The target is methylmalonyl-CoA epimerase from Bacilli, or possibly one domain of it: MEKIDHIGIAVKNLDETVKYYTEVLGLKLERIEEVPTQNVRVAFIDAGNVHIELLEPLSEEGAIYNHIQKRGEGIQHVCFSVDNIRETMAELKEKGVRLLSDEPIPAAGGAQACFIHPKNSFGVLYELYEKSGKGVNE

The starting binder is a nanobody, numbered sequentially along its chain rather than by an antibody scheme: EVKLVESGGGLVQPGGSLRLSCAASGSIVFFLDIGWYRQTPGKQRDLVADIDYDGITKYGDSVKGRFTISRDNTKNTVYLQMNSLKPEDTAVYYCYGAVIRGPPYWGQGTQVTVSS

Here is the predicted structure of the unmutated complex.
């Protein structure tokens, strides 16, 4: 693992939550995007050393919606950046860590991702994220 | 790619039991949430039961205490134990799997009929 790339936070009302992060916490909003393929609207908040991704479900389905229904609003995942996702996955598998996929899955900007099963991570959903050499603007 | 296939539906008398199975063609740990919805003719699909990656479950109000969802990751299968069945439980039961990225996967459905 190199560093935390972002923290994903499930929220019910993105506009209201953005106001809190910007006006009360004094953080900077970088942008808001709709990501229909992931069924969310996302606000990217710059916290200096990491990004906060506020995730509002677009409809009453999908992982973020389900998280809110079962656990309420709050941190849904923590993302680590890695240099080589396949090597990192192989090392974790060798150590007996369960992953949520055998292969990397597509992520935004042509990047690749993999999630660590939270049962072996003390209840935390960790994401591994490898930035694309092309098309990633961060 | 992952496909979800239901089995175990059928005809049962009121007060009886059935166990539904949902087998995934890929790894079932791929889903953050997996479970069942049901649909009666002329109505929308309703949540029956669902279990997440951490084992937290959610049940529809009408099935609480009667139905139990469980998962067996080694068999890539999720089970719905349905006890104390009522005529109102008659429906097509659909397996459902929510992924971190994209729309959920749905099975083809299996008919459950509760009738004397």
């Amino acid at each position: 693992m190199e560093k935390i790339d972002h923290i994903g936070i499930a929220v019910k009302n993105l506009d209201e939550t953005v106001k809190y992060y910007t006006e009360v916490l004094g953080l900077k909003l970088e942008r808001i995007e709709e990501v229909p393929t992931q069924n969310v609207r996302v606000a990217f908040i710059d916290a200096g050393n990491v990004h906060i991704e506020l995730l509002e479900p677009l409809s009453e389905e999908g992982a973020i919606y389900n998280h809110i229904q079962k656990r309420g609003e709050g941190i849904q995942h923590v993302c680590f950046s890695v240099d080589n996702i396949r090597e990192t996955m192989a090392e974790l598998k060798e150590k007996g860590v369960r992953l949520l996929s055998d292969e990397p899955i597509p992520a935004a900007g042509g990047a690749q991702a993999c999630f660590i099963h939270p049962k072996n991570s003390f209840g935390v959903l960790y994401e591994l994220y490898e930035k694309s050499g092309k098309g990633v603007n961060e | 790619e992952v496909k979800l296939v239901e089995s175990g539906g059928g005809l049962v008398q009121p007060g009886g039991s059935l166990r539904l199975s949902c087998a995934a063609s890929g790894s079932i740990v791929f889903f953050l949430d997996i479970g069942w919805y049901r649909q009666t003719p002329g109505k929308q699909r309703d949540l029956v039961a669902d279990i997440d990656y951490d084992g937290i479950t959610k049940y529809g109000d009408s099935v609480k205490g009667r139905f139990t969802i469980s998962r067996d990751n080694t068999k890539n299968t999720v089970y719905l134990q349905m006890n104390s069945l009522k005529p109102e439980d008659t429906a097509v039961y659909y397996c459902y799997g929510a992924v971190i990225r994209g729309p959920p996967y749905w099975g083809q459905g299996t008919q459950v009929t509760v009738s004397s």

All structures and binding outcomes here are computed predictions, and none comes from an assay.

The V99F form of the binder is predicted to grip the target more tightly. Val99, in the binder's CDR3, only grazes the target's Ala63, whereas phenylalanine lies against the target's Leu100 and Ile105. The larger side chain probably helps by covering hydrophobic surface that valine cannot reach. This design becomes the parent sequence, on which further substitutions are made.

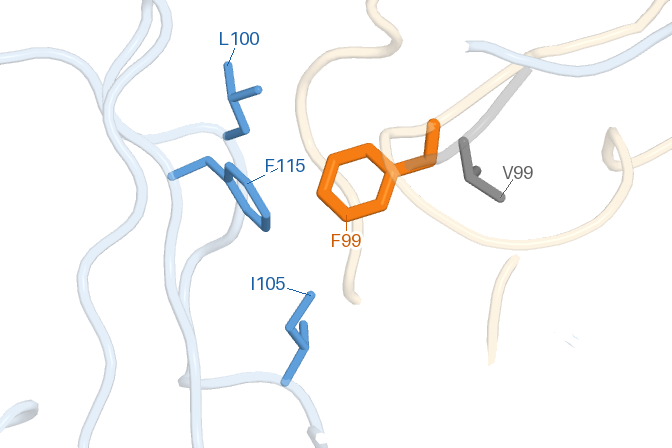
V99F beside the target's Leu100, Ile105 and Phe115, with the old side chain gray, the new one orange and target residues blue. Only one of the repeated predictions is pictured each time, with dashes for its possible hydrogen bonds; the description keeps to bonds found in a majority of the models.

The V29T+I100L variant's predicted affinity for the target decreases. In CDR1, Val29 makes a backbone hydrogen bond to the target's Leu100 and rests on Ser101, while threonine turns to the target's Arg98. In CDR3, leucine keeps Ile100's contact with the target's Phe115 but exchanges Leu125 for His77. Loosening of CDR1 may explain the decline, though neither substitution is isolated. Both are dropped.

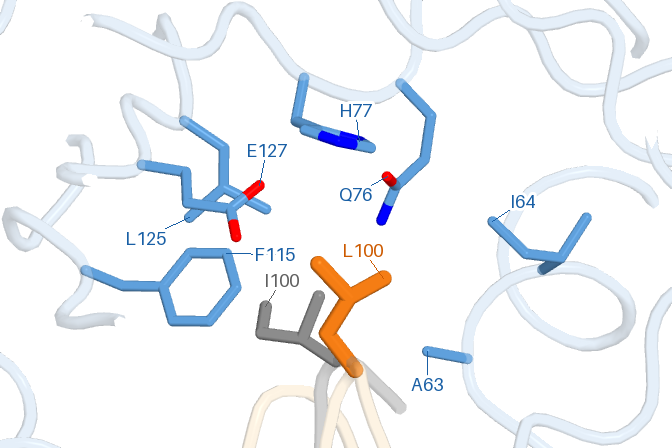
I100L among target residues including His77, Phe115 and Leu125.

The predicted outcome of F30L+D33H for engagement of the target is a loss. In the parent's CDR1, Phe30 sits against the target's Leu100 and His117, and Asp33 hydrogen-bonds to the target's Asn66 and forms a salt bridge with Lys70. The variant cannot be placed reliably, so its contacts are unknown. Losing the aromatic ring or the negative charge could be responsible, and the parent stands.

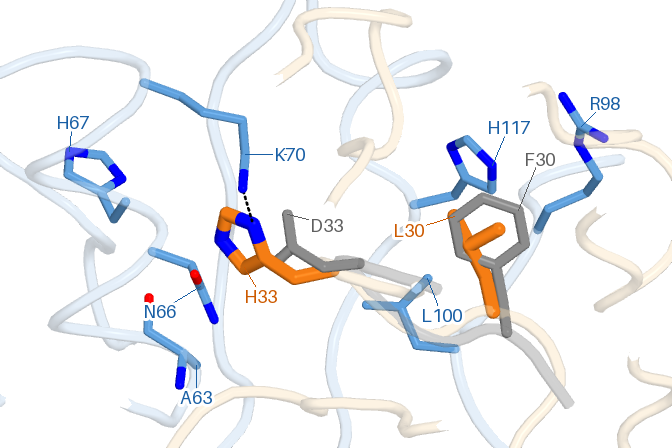
F30L+D33H with the target's Asn66, Lys70, Leu100 and His117.

With Y53L on the binder, computed affinity roughly matches that of the parent sequence. Tyr53 in CDR2 contacts the target's Arg71 and Pro118. Leucine keeps Pro118 and trades Arg71 for the target's Leu100 and His117. One set of packing contacts appears to be worth about as much as the other, and the substitution is not adopted here.

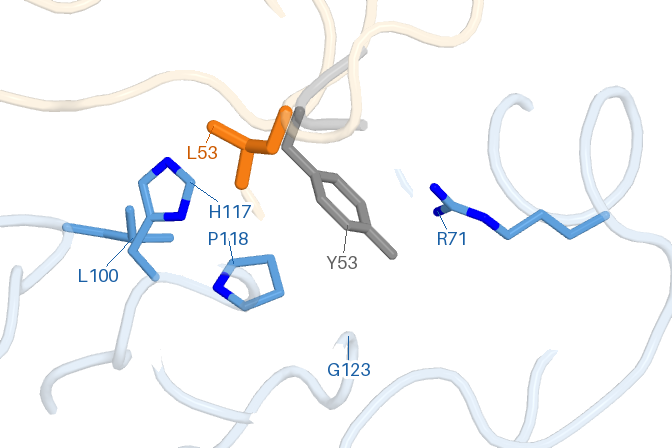
Y53L near the target's Arg71, Leu100, His117 and Pro118.

Relative to the parent sequence, D52N+Y53L is predicted to bind better. Leu53 makes the same contacts as before. Its CDR2 neighbor Asn52 still leans on the target's Lys70 but lacks the salt bridge that aspartate makes with Arg71. Since Y53L alone is neutral, D52N seems to tip the balance in this setting, although the contacts do not explain why. Both substitutions are carried forward.

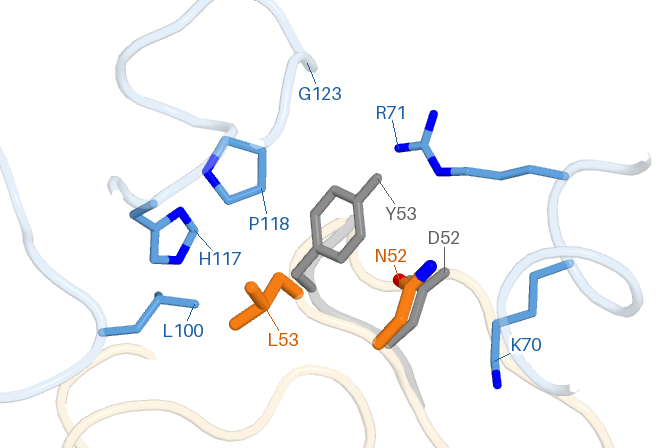
D52N+Y53L with the target's Lys70, Arg71, Leu100, His117 and Pro118.

The I28F form is predicted to hold the target less tightly. Ile28 in CDR1 only brushes the target's Leu100, and phenylalanine finds no firmer contact. Meanwhile, the binder's Ser27 and Val29 lose their backbone hydrogen bonds to the target's Asp102 and Leu100, respectively. The bulky ring probably disturbs the loop without giving anything in return, so Ile28 stays.

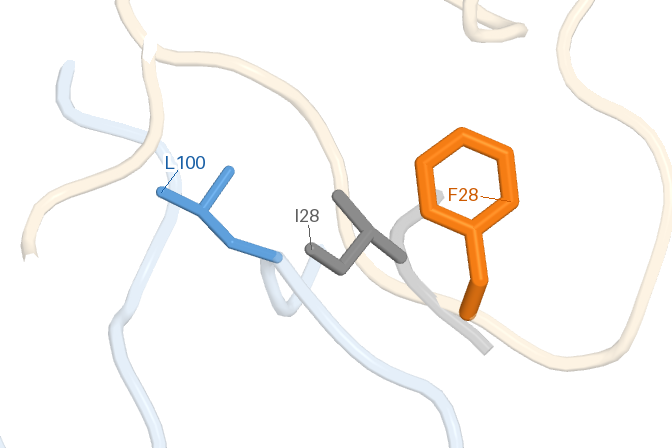
I28F next to the target's Leu100.

The T57W+F99L+R101Y variant's modelled affinity is about the same as the parent's. Position 57 in CDR2 hardly meets the target with either side chain. In CDR3, Leu99 gives up phenylalanine's packing on the target's Leu100, Ile105 and Phe115. Tyr101 replaces arginine's salt bridge to the target's Glu127 with a hydrogen bond and spreads over Gln38, Ile105, Ala107, Ala113 and Phe115. Gains and losses may cancel, and the parent is retained.

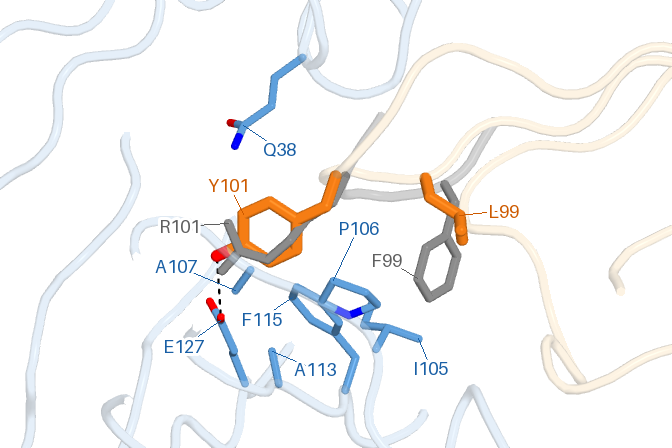
F99L+R101Y with target residues including Gln38, Ile105, Phe115 and Glu127.

For I100G, the predicted outcome is a large loss of engagement. Ile100 in CDR3 rests on the target's Phe115, and with glycine there the model finds no dependable binding arrangement. Glycine removes the hydrophobic side chain and makes the backbone more flexible. Because this substitution is made alone, it is good evidence that position 100 anchors the loop. It is discarded.

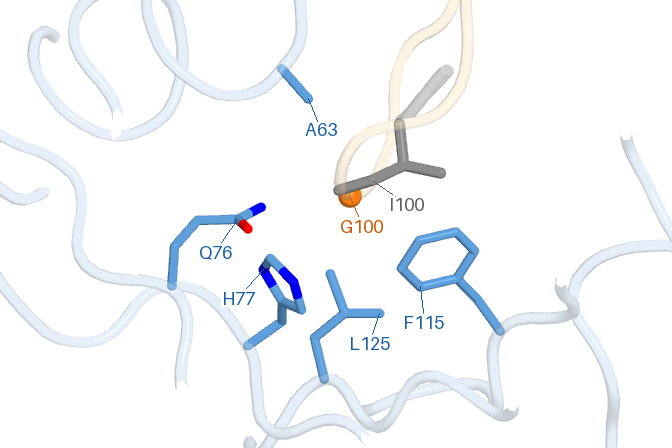
I100G facing the target's Ala63, Gln76, His77, Phe115 and Leu125.

With V29A+F99L+P103W, computed affinity falls far below that of the parent sequence. The design shrinks the binder's Val29 and Phe99, both of which contact the target's Leu100. It also puts a large ring in place of CDR3's rigid Pro103, which lies just within reach of the target's Thr37. The resulting complex is too uncertain to interpret, so no single substitution can be blamed, and none is kept.

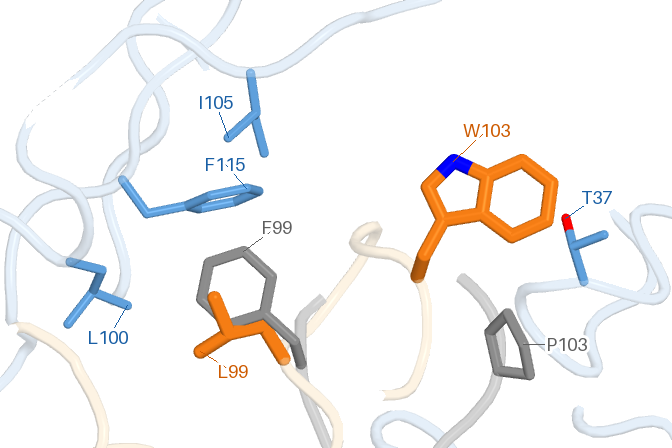
F99L+P103W with the target's Thr37, Leu100, Ile105 and Phe115.

Compared with the parent sequence, N52D+K58R+I100L is expected to bind better. In CDR2, Asp52 restores the salt bridge to the target's Arg71, and Arg58 hydrogen-bonds to the target's Asn66 where lysine bonds to Gln69. The binder's Leu100 keeps the contact with the target's Phe115 and adds Ile64 and His77, suggesting a fuller fit between helix and strands. The credit cannot be divided, and I100L and Asn52 have each fared differently in other company. This design becomes the parent.

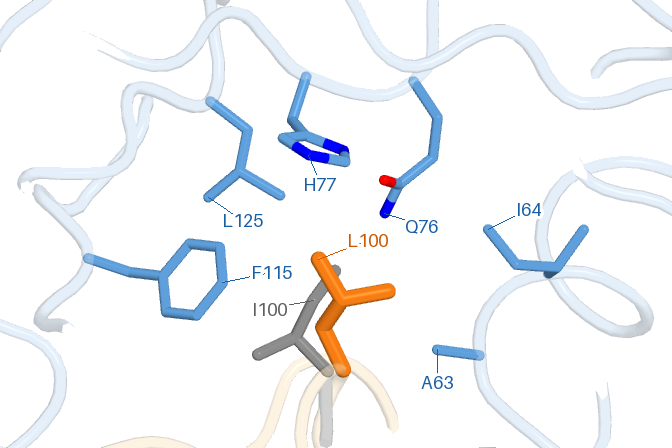
I100L among target residues including Ile64, His77 and Phe115.

The L53N+L100S+G102L form is predicted to grip the target far less tightly. Asn53 in CDR2 loses leucine's close packing on the target's Leu100, His117 and Pro118. In CDR3, Ser100 retains the target's Phe115 but not Ile64 or His77, and Leu102, like glycine, only skims the target's Thr37 and Gln38. Replacing well-packed leucines with polar residues is the likely cost. The parent is unchanged.

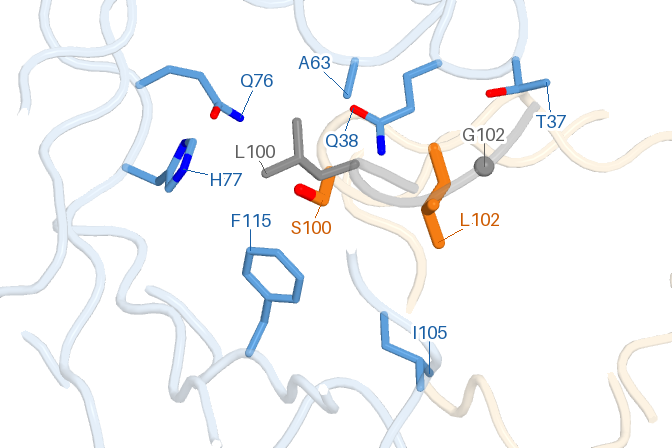
L100S+G102L with the target's Thr37, Gln38, His77 and Phe115.

The S27D+Y96F+L100R variant's predicted affinity decreases sharply. Asp27 in CDR1 loses serine's backbone hydrogen bond to the target's Asp102, while position 96 in CDR3 remains marginal to the target's Asn66. Arg100 leaves the target's Ile64 and His77 and pairs with Glu127, and the binder's Arg101 loses its own bridge to that residue. The new salt bridge thus seems merely to displace an existing one, at the expense of packing. The design is set aside.

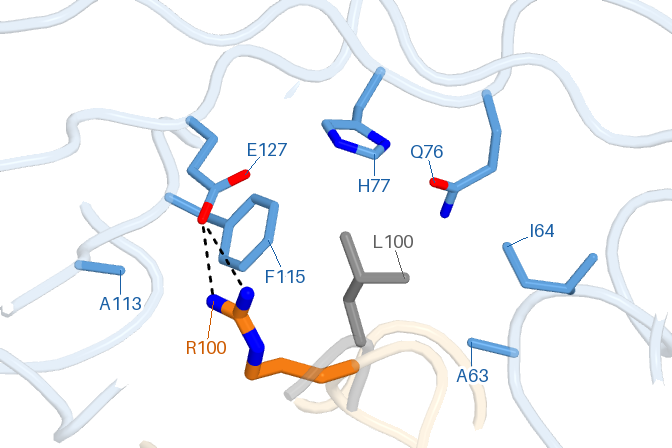
L100R with the target's Ile64, His77, Phe115 and Glu127.

The modelled outcome of S27N+R58F is weaker engagement. Asn27 in CDR1 keeps the backbone bond to the target's Asp102 and adds hydrogen bonds to the backbone of Asp102 and Glu103. In CDR2, Phe58 lies on the target's Gln69 and Lys70 but cannot reproduce arginine's hydrogen bond to Asn66. The binder's Asp50 takes over from Asp33 in bonding to that asparagine. Disruption of this polar network may outweigh the added CDR1 bonds, and neither substitution is kept.

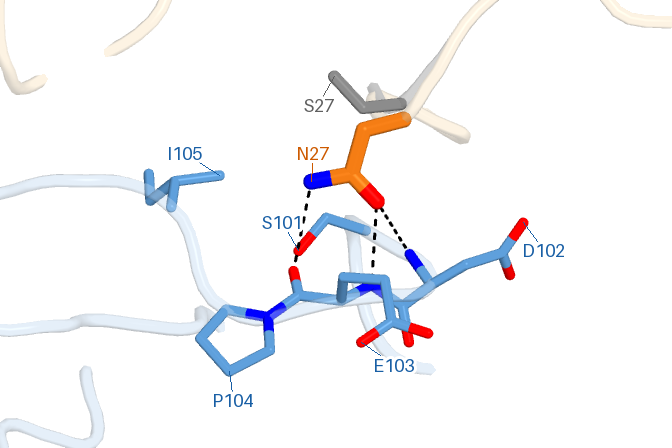
S27N beside the target's Ser101, Asp102 and Glu103.

With D54G+G55D on the binder, predicted affinity rises above that of the parent sequence. The pair moves a negative charge one step along CDR2, giving up Asp54's salt bridge with the target's Arg71 for one between Asp55 and the target's Lys119. Gly55 had no consistent contact. The benefit could come from the new pairing or from the backbone freedom of Gly54. Both are carried forward.

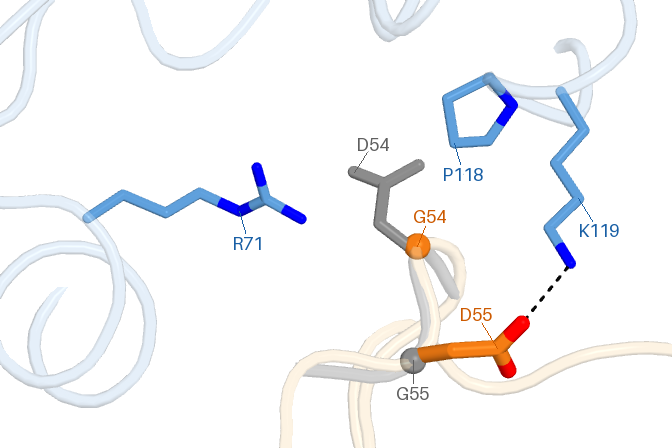
D54G+G55D near the target's Arg71, Pro118 and Lys119.

Relative to the parent sequence, I56V is expected to bind about equally well. Ile56 in CDR2 lies against the target's Lys70 and Arg71, and the shorter valine reaches only Lys70. The contact with Arg71 therefore appears to contribute little. With no gain, the parent keeps isoleucine.

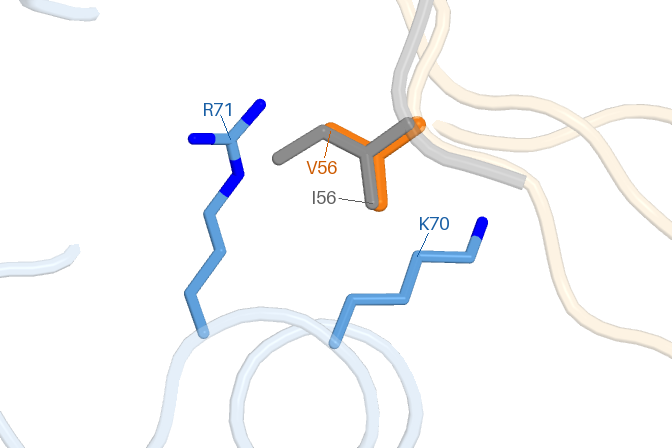
I56V against the target's Lys70 and Arg71.

The V29I+D55G+F99V form is predicted to grip the target more tightly. Ile29 in CDR1 fits against the target's Arg98, Leu100 and His117, although the binder's residues 27, 29 and 30 lose their backbone hydrogen bonds to that target loop. Gly55 abandons the bridge to the target's Lys119, and Val99 withdraws from the target's Ile105 and Phe115. The binder's Arg101 gains hydrogen bonds to the target's His6 and His77. A slightly resettled interface may make Asp55 and Phe99 dispensable, but no substitution is isolated. This design becomes the parent.

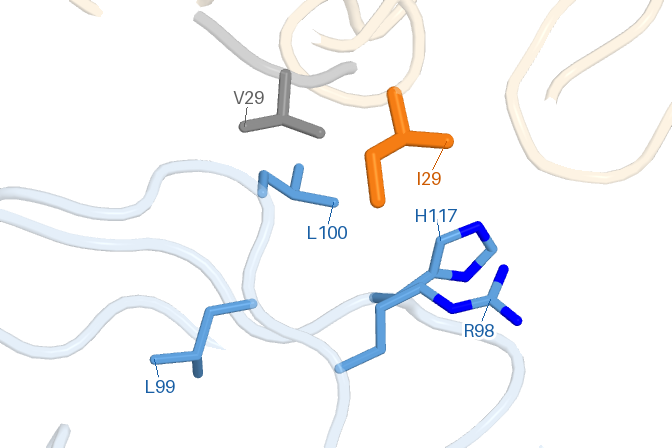
V29I with the target's Arg98, Leu100 and His117, the old binder laid onto the new pose.

The D50S+R58Q variant's computed affinity decreases. In CDR2, Ser50 offers the target's Lys70 a hydrogen bond in place of a salt bridge. Gln58 removes a positive charge from beside that lysine but loses arginine's hydrogen bond to the target's Asn66, and the binder's Asp33 loses its bond to Asn66 too. Relieving the repulsion apparently does not make up for the weaker polar network, and the parent stands.

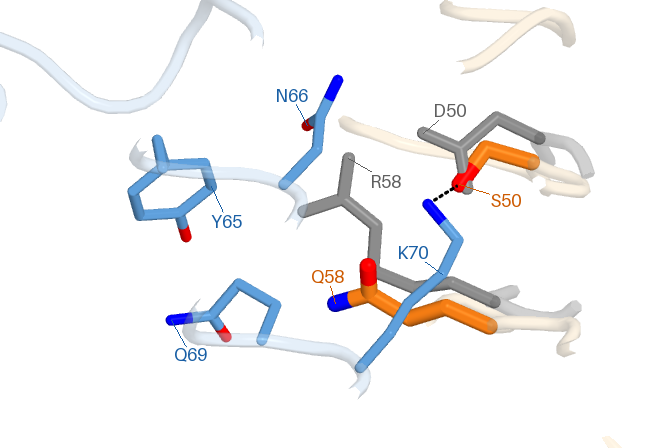
D50S+R58Q with the target's Asn66, Gln69 and Lys70.

The best design overall carries V29I+Y53L+D54G+K58R+I100L, with positions 52, 55 and 99 back at their original residues. It is predicted to bind far better than the starting nanobody, through a confidently modelled interface. Its sequence is: EVKLVESGGGLVQPGGSLRLSCAASGSIIFFLDIGWYRQTPGKQRDLVADIDLGGITRYGDSVKGRFTISRDNTKNTVYLQMNSLKPEDTAVYYCYGAVLRGPPYWGQGTQVTVSS

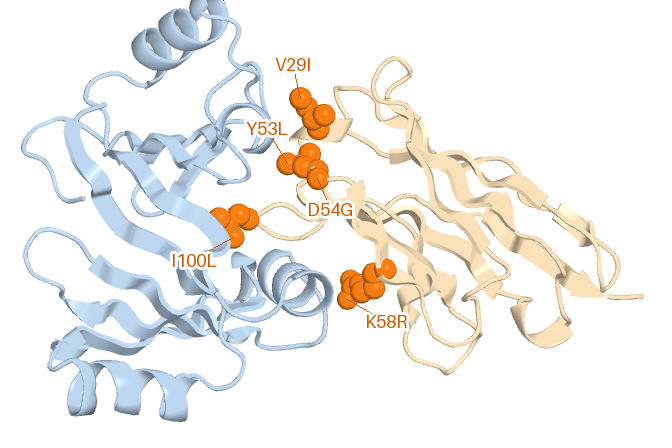
The whole final complex, with the target pale blue, the binder pale orange and side chains that differ from the start as orange spheres.

Against this target, the predictions favor hydrophobic anchors combined with a charged patch. Binder position 100 needs a branched hydrophobic side chain, such as leucine, against the target's Ile64, His77 and Phe115. Next to it, Arg101 pairs with the target's Glu127, though tyrosine may be tolerated. The binder's Ile29 and Leu53 cover the target surface around Leu100 and His117, with Phe30 nearby. The target helix bearing Asn66, Lys70 and Arg71 is well served by aspartates at binder positions 33 and 50 and a hydrogen-bonding arginine at 58. Positions 52, 55 and 99 depend on their surroundings, and 56 accepts isoleucine or valine.

The predictions disfavor glycine at binder position 100 and an aromatic ring at 28. On the weaker evidence of combined substitutions, they also argue against polar or charged residues at 100, smaller or more polar residues at 29, asparagine at 53, and changes that weaken the network around the target's Asn66 and Lys70.